The starting design is a 121-residue nanobody set against a T9SS type A sorting domain-containing protein from Nitrosopumilales, possibly a single domain of it. All structures and outcomes here are predictions, and no binding has been measured.

Target: MRSRSAVIEAQFDNDKLILSGAVYKTLSFSEDLFIDIFDQRGNLVNEVALKDGASGHFSKVISQPFSPGVYVAQLEYHDLIVTDFFSVN

Starting nanobody: QVQLQESGGGLVQAGGSLRLSCAASGTISVPIISGWYRQAPGKEREFVAAISWRGRTNYADSVKGRFTISRDNAKNTVYLQMNSLKPEDTAVYYCAVLAPDFVGRGEKEYWGQGTQVTVSS

In silico complex, binder last:
Amino acid sequence: MRSRSAVIEAQFDNDKLILSGAVYKTLSFSEDLFIDIFDQRGNLVNEVALKDGASGHFSKVISQPFSPGVYVAQLEYHDLIVTDFFSVN
Amino acid sequence: QVQLQESGGGLVQAGGSLRLSCAASGTISVPIISGWYRQAPGKEREFVAAISWRGRTNYADSVKGRFTISRDNAKNTVYLQMNSLKPEDTAVYYCAVLAPDFVGRGEKEYWGQGTQVTVSS
Repeated sequence: MRSRSAVIEAQFDNDKLILSGAVYKTLSFSEDLFIDIFDQRGNLVNEVALKDGASGHFSKVISQPFSPGVYVAQLEYHDLIVTDFFSVN
Repeated sequence: QVQLQESGGGLVQAGGSLRLSCAASGTISVPIISGWYRQAPGKEREFVAAISWRGRTNYADSVKGRFTISRDNAKNTVYLQMNSLKPEDTAVYYCAVLAPDFVGRGEKEYWGQGTQVTVSS
């Protein structure tokens, strides 16, 4: 069930977090797609809403400071939940 | 290590109410989804209710309108409010959490030991 209707990739490079992926489900006009970034202690360190019914591919760059560590980016839309991990050195 | 502990089960008459709690201890980082399942003797475990990290809820048809799942992030606790209970709701109720595994970079399922709910006629 997971990953067939959506995918996310998180890549940290040059002090920027690049979030990319795709949602293969038709999105509602009025509903946002959310990507939440958690540190390994479970703290929410950022939340990104992707408007415009991001059906298909998306790419978002986040230029915020991150402490060193391992993080997870979690995409949630309706009953779709997919994740990807990234590291900050 | 995450440990889940259910509480709030017991014996109640039909039409009554119970509130189940599921407290998580240990180093759970963030629940992707938390939920309740139940198993009556001789039957397969069945889904009851789930709540996502962002608060989206889903319910089995047999409990819609009677049961409410909620979560208190500060207490790391998930609740199931069960109203208008029927004898058919008699079962062991299990709490379950799906969470990121930062060591293995995957997902890990956690289950509690279960709490008995008995609804008498």

Numbering runs sequentially along each chain. The nanobody sits mainly on the target's strands. In CDR1, Val30 lies against target Phe38 and Gly42, and Ile32 against Gln74 and Ile81. In CDR2, Ser52 hydrogen-bonds to target Glu76, while Arg54 forms salt bridges with Asp36 and Glu47. CDR3 brings Pro100, Phe102 and Arg105 to the patch around target Val70, Val72 and Phe85. Every swap is in the nanobody, and each variant is compared with the best design so far, the parent sequence.

## Variant 1

Ser29 to Arg and Ile33 to Leu, both in CDR1, rank higher. Neither old residue has a steady contact. Arg29 reaches target Arg41 and hydrogen-bonds to the Gln40 backbone, while Leu33 meets Met1, Arg2 and Ile81. This added reach may outweigh nanobody Trp53 losing target Asp36 and Leu44. Both swaps enter the parent sequence.

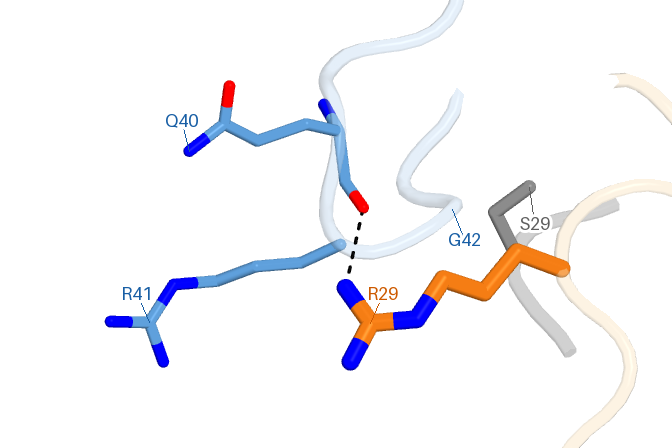
Ser29 to Arg near target Gln40, Arg41 and Gly42, with the old side chain gray, the new orange and target residues blue. These views use one predicted model apiece and draw its polar contacts as dashes; the description keeps to bonds found in a majority of the models.

## Variant 2

Val30 to Ile with Leu33 to Trp leaves the ranking about level. Ile30 keeps target Phe38 and Gly42. Trp33 keeps Ile81 and trades Met1 and Arg2 for Asp79, and nanobody Pro100 gains Val72. The extra bulk seems tolerated, but the parent sequence stays.

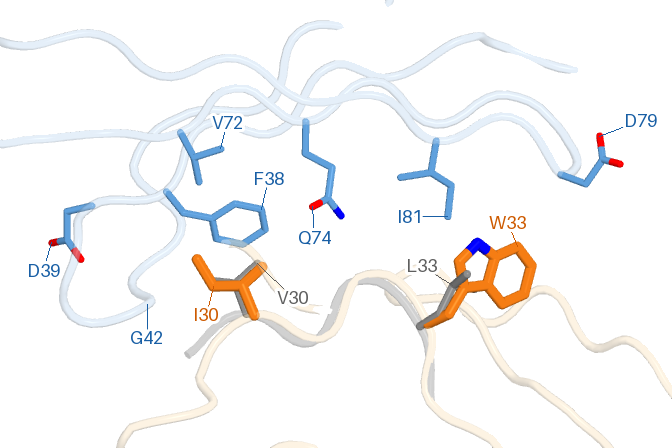
Val30 to Ile and Leu33 to Trp, with target Phe38, Gly42, Asp79 and Ile81.

## Variant 3

With Leu33 to Gln and Phe102 to Val, predicted affinity is far lower, and the nanobody cannot be placed reliably. In the parent sequence, Phe102 spans target Asp39, Gln40, Val70, Tyr71, Val72 and Phe85. Valine is probably too small for that site, though polar Gln33 may also suit Ile81 poorly.

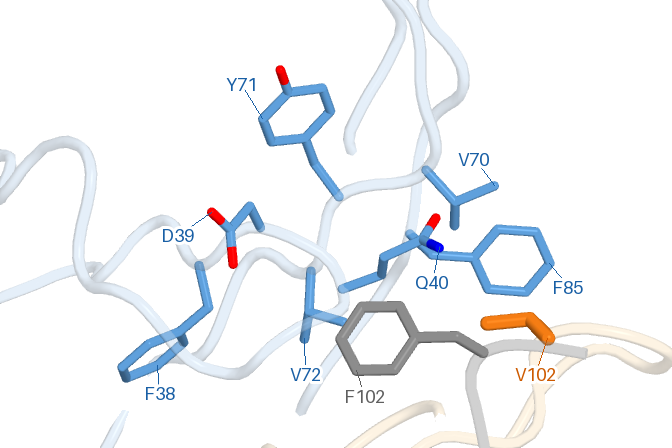
Phe102 to Val among target Val70, Tyr71, Val72 and Phe85.

## Variant 4

Val30 to Glu plus CDR3 Leu98 to Trp is far inferior by the score. No dependable pose emerges. Glu30 would put a charge where valine covers target Phe38, and Trp98 may crowd the spot where leucine meets target Arg2.

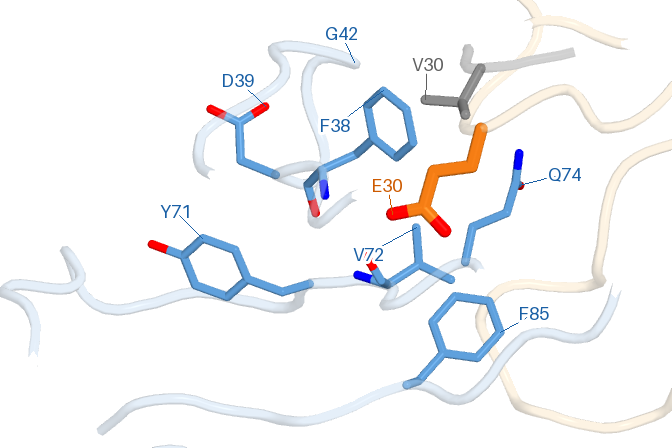
Val30 to Glu, laid onto the parent's pose near target Phe38 and Gly42.

## Variant 5

Ser52 to Arg and Pro100 to Phe rank lower. Arg52 trades serine's hydrogen bond with target Glu76 for bonds to the His78 and Asp79 backbone. Phe100 spreads beyond Phe85 to Phe38, Val72, Gln74 and Thr83. However, nanobody Leu33 loses Ile81 and Arg105 loses Val70, suggesting that the added bulk disturbs the wider fit.

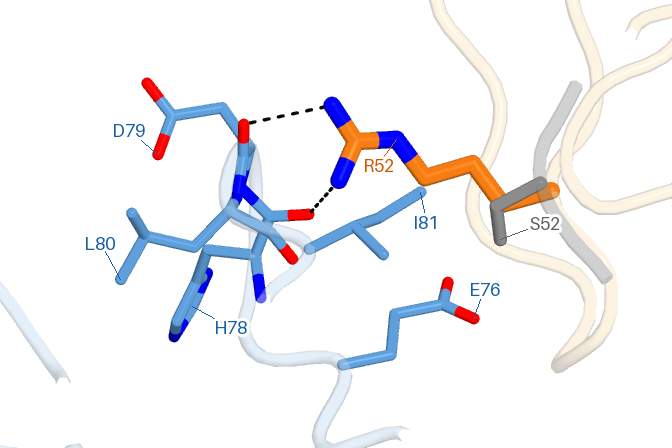
Ser52 to Arg beside target Glu76, His78 and Asp79.

## Variant 6

Pairing Ser52 to Asp with Phe102 to Leu gives much lower predicted affinity, with an uncertain pose. Asp52 would face the like charge of target Glu76, and Leu102 lacks the flat ring that lies against Val70 and Val72. Either could be responsible.

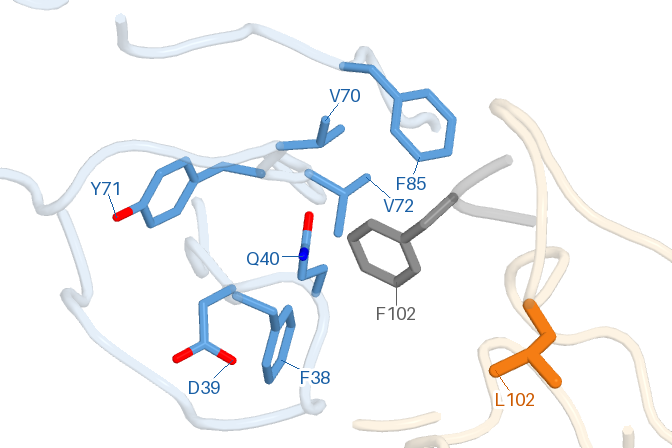
Phe102 to Leu, laid onto the parent's pose at target Val70, Tyr71 and Val72.

## Variant 7

Phe102 to Met and Arg105 to Leu rank far lower. Met102 keeps the ring's target partners except Asp39. Leu105 keeps Phe85 but loses Val70 and the hydrogen bond to Ser87. Hydrophobic character alone appears insufficient for this pair of positions.

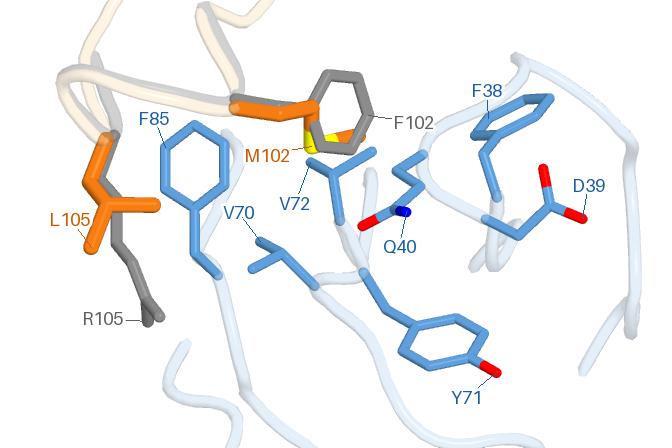
Phe102 to Met and Arg105 to Leu over target Val70, Val72 and Phe85.

## Variant 8

Trp53 to Tyr with CDR3 Glu107 to Leu makes little difference to the score. Either ring rests on target Phe38. Leu107 gives up the salt bridge to target Arg2 and only grazes Thr83, while nanobody Ile32 gains Gln74 and Pro100 gains Val72. Gains and losses may cancel, and neither swap is kept.

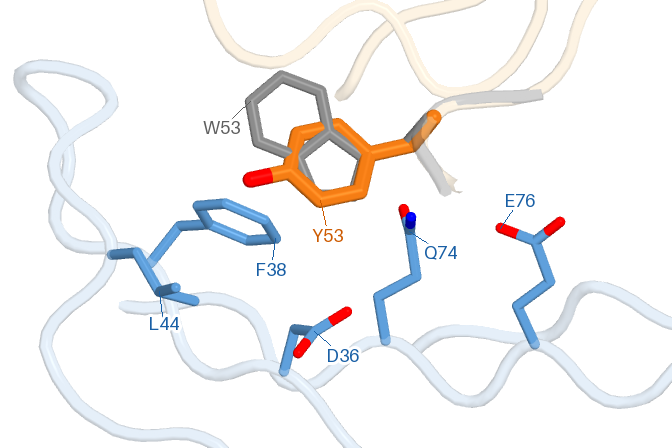
Trp53 to Tyr near target Asp36, Phe38 and Leu44.

## Variant 9

Gly106 to Ser with Glu107 to Leu is superior by the score. Ser106, like glycine, only brushes target Phe85, but Leu107 now rests against Thr83 instead of pairing with Arg2. Nanobody Arg29 gains a hydrogen bond to the Arg41 backbone, Ile32 gains Gln74 and Pro100 gains Val72. Since Leu107 brings no gain alongside Tyr53, its neighbours probably matter. Both swaps carry forward.

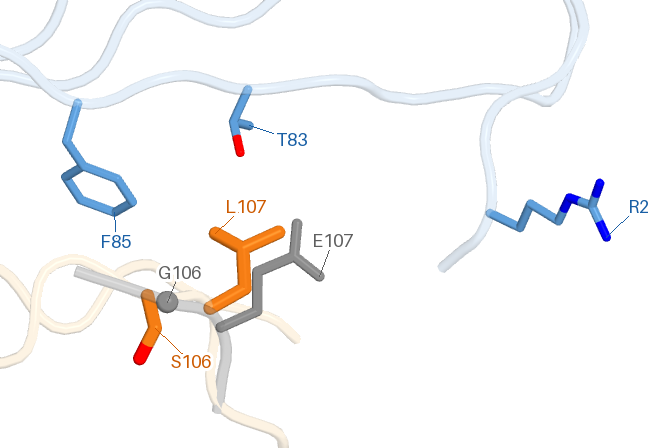
Glu107 to Leu and Gly106 to Ser, with target Arg2, Thr83 and Phe85.

## Variant 10

For Phe102 to Gly and Ser106 to Arg, predicted affinity is much lower, and the placement is unreliable. Glycine would leave the site on target Val70 and Val72 empty. That seems the likelier cause, since Ser106 has so little contact to lose.

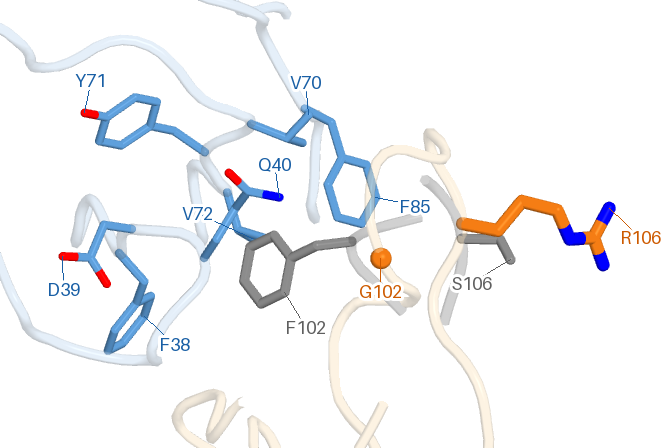
Phe102 to Gly and Ser106 to Arg near target Val70, Val72 and Phe85.

## Variant 11

Ser52 to Asp together with Arg105 to Gln ranks far lower. The prediction does not settle on a pose. Repulsion from target Glu76 would fit both Asp52 variants, but shorter Gln105 may also fail to reach across Phe85 to Ser87.

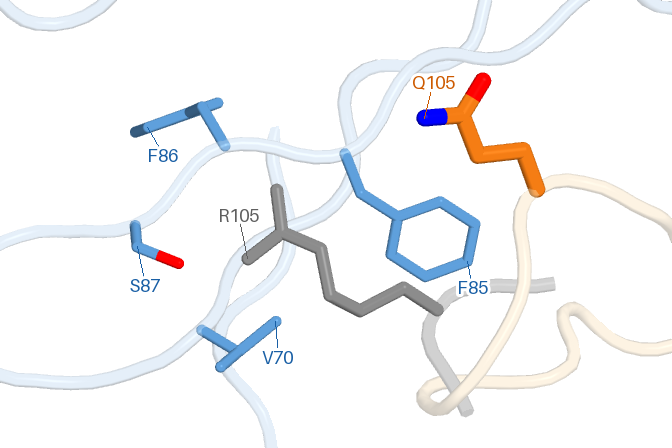
Arg105 to Gln, laid onto the parent's pose near target Phe85 and Ser87.

## Variant 12

Pro100 to Tyr and Phe102 to Lys are far inferior by the score, leaving the pose in doubt. Lysine would bring charge to a largely nonpolar site. Tyrosine replaces the compact proline on target Val72 and Phe85 and may reshape the loop.

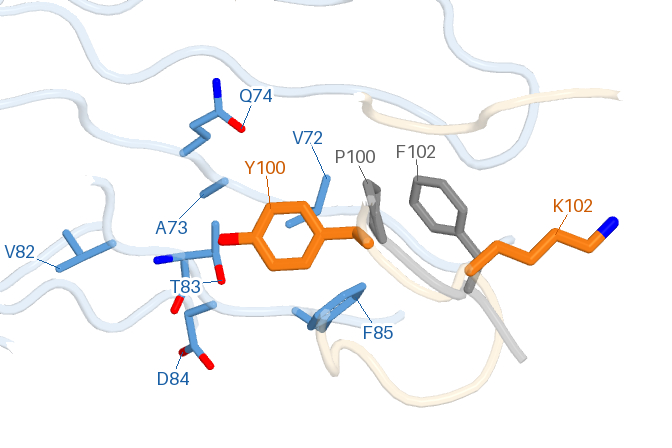
Phe102 to Lys and Pro100 to Tyr, laid onto the parent's pose near target Val72, Thr83 and Phe85.

## Variant 13

Predicted affinity is far lower with Arg29 to Asp and Leu107 to Asn. Asp29 still meets target Arg41 and Gly42 but loses the backbone hydrogen bond, and forms no salt bridge in return. Asn107 replaces nonpolar contact with a hydrogen bond to Thr83. These modest changes do not fully explain the drop.

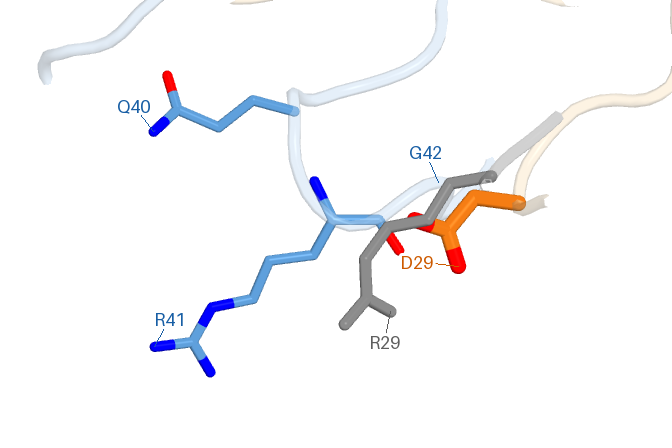
Arg29 to Asp beside target Gln40, Arg41 and Gly42.

## Variant 14

Arg29 to Gln with Phe102 to Leu ranks much lower, and no trustworthy arrangement appears. Gln29 may miss the target Arg41 backbone. Still, Leu102 now accompanies a large drop with different partner swaps, which points toward the missing ring.

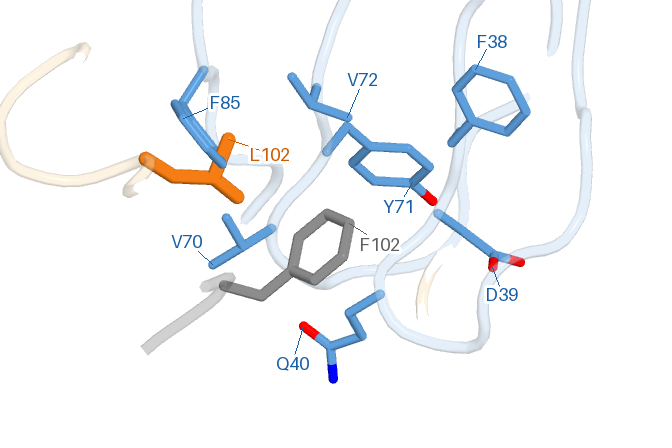
Phe102 to Leu, overlaid on the parent's pose near target Gln40, Val70 and Val72.

## Variant 15

Val30 to Phe and Ser106 to Tyr are inferior by the score. Neither ring finds new partners: Phe30 stays with target Phe38 and Gly42, and Tyr106 just skims Phe85. Nanobody Arg29 and Arg56 lose their backbone hydrogen bonds to target Arg41 and His78, perhaps because the bulk shifts the nanobody.

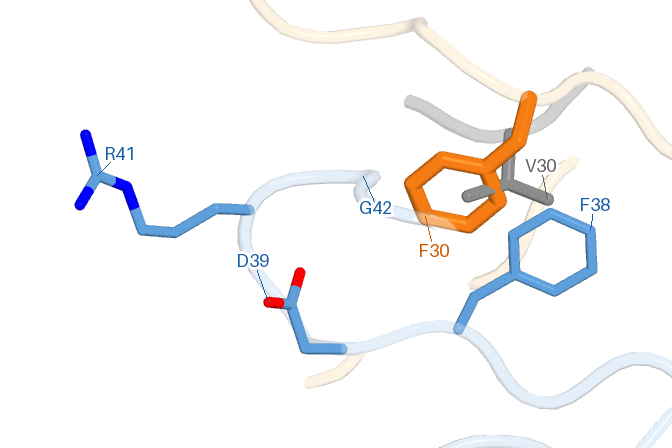
Val30 to Phe against target Phe38 and Gly42.

## Variant 16

Arg56 to Gln in CDR2, plus Phe102 to Trp, gives lower predicted affinity. Gln56 still touches target His78 but loses the hydrogen bond to its backbone and the Glu76 salt bridge. Trp102 keeps all of phenylalanine's partners, though nanobody Pro100 loses Val72. This milder drop is consistent with position 102 favoring an aromatic ring.

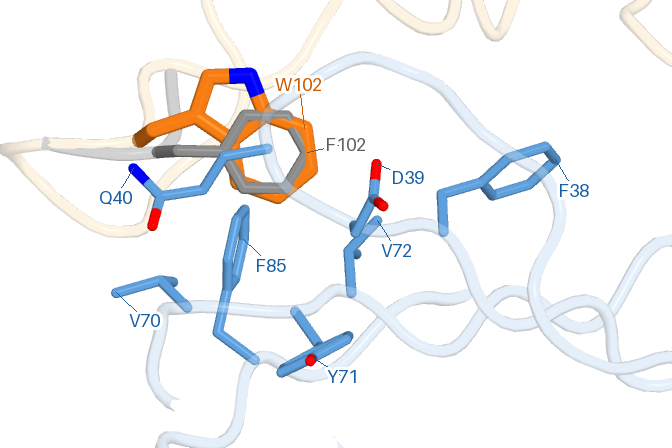
Phe102 to Trp among target Asp39, Val70, Val72 and Phe85.

## Variant 17

Arg56 to Tyr and CDR3 Gly104 to Arg rank higher. Tyr56 gives up arginine's salt bridge and hydrogen bond to lie against target His78 and Asp79, while nanobody Leu33 slips from Ile81. Position 104 has no steady contact before or after. The ring's fit on this loop may be the benefit, but an indirect effect of Arg104 remains possible. Both join the parent sequence.

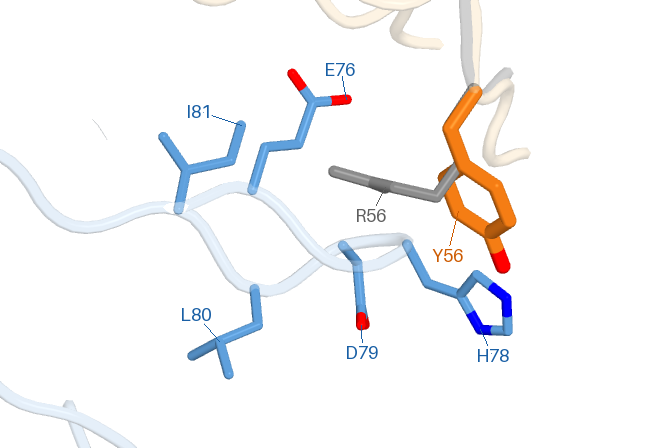
Arg56 to Tyr at target Glu76, His78 and Asp79.

## Variant 18

With Leu33 to Asp and Tyr56 to Gly, the design ranks lower. Position 33 is only marginally in touch with target Ile81 either way. Gly56 leaves His78 and Asp79 and merely grazes Glu76, so the uncovered loop is the more apparent cost.

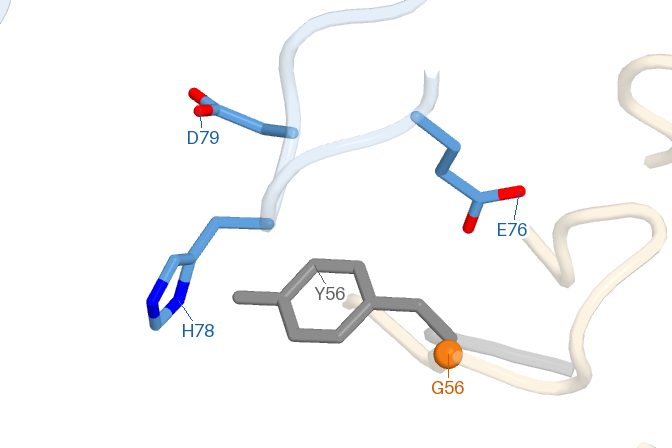
Tyr56 to Gly near target Glu76, His78 and Asp79.

## Variant 19

Tyr56 to Leu with Phe102 to Leu is far inferior by the score, and the pose is unresolved. The nanobody loses the ring on target His78 and Asp79 and the ring on Val70, Tyr71 and Val72. Earlier Leu102 variants suggest that the latter weighs heavily.

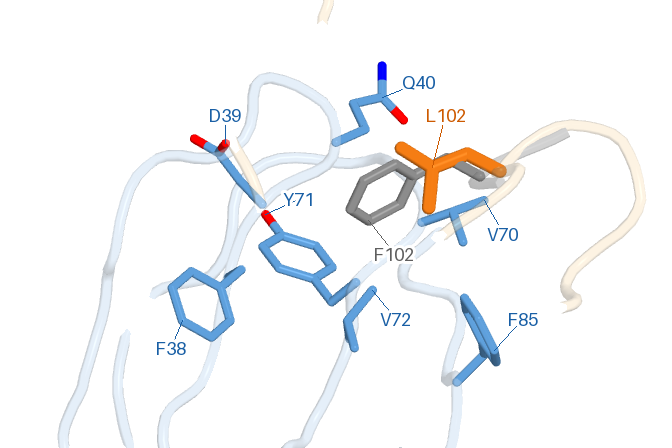
Phe102 to Leu beside target Val70, Tyr71 and Val72.

## The final design

Variant 17 is the best overall, ranking far higher than the start with a confidently predicted interface. It carries Arg29, Leu33, Tyr56, Arg104, Ser106 and Leu107.

Final nanobody: QVQLQESGGGLVQAGGSLRLSCAASGTIRVPILSGWYRQAPGKEREFVAAISWRGYTNYADSVKGRFTISRDNAKNTVYLQMNSLKPEDTAVYYCAVLAPDFVRRSLKEYWGQGTQVTVSS

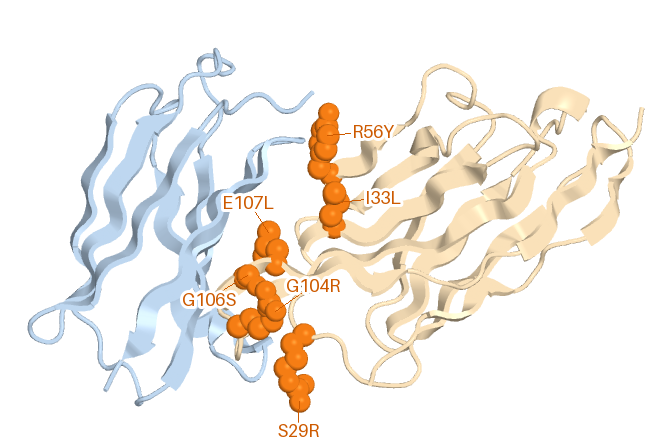
The whole final complex, with the target pale blue, the nanobody pale orange and side chains that differ from the start as orange spheres.

## What this target wants

Because the swaps come in pairs, single-position preferences are inferences. The predictions most consistently favor Phe102 on target Val70, Tyr71 and Val72, as every variant replacing it ranks lower. Nearby, they favor compact Pro100 on Val72 and Phe85, long Arg105 reaching Ser87, and nonpolar Leu107, which ends up against Phe85.

Target Phe38 suits valine or isoleucine at nanobody position 30 and an aromatic ring at 53. Arg29 covers target Arg41 and Gly42, and Ile32 meets Gln74 and Ile81. On the acidic side, the favored design keeps small Ser52 bonded to Glu76 and Tyr56 against His78 and Asp79. Arg54, never varied, pairs with Asp36 and Glu47.

The predictions disfavor non-aromatic residues at 102, acidic residues at 29, 30 or 52, shorter side chains at 105, and bulky rings at 30 or 100, even where the larger residue touches more of the target.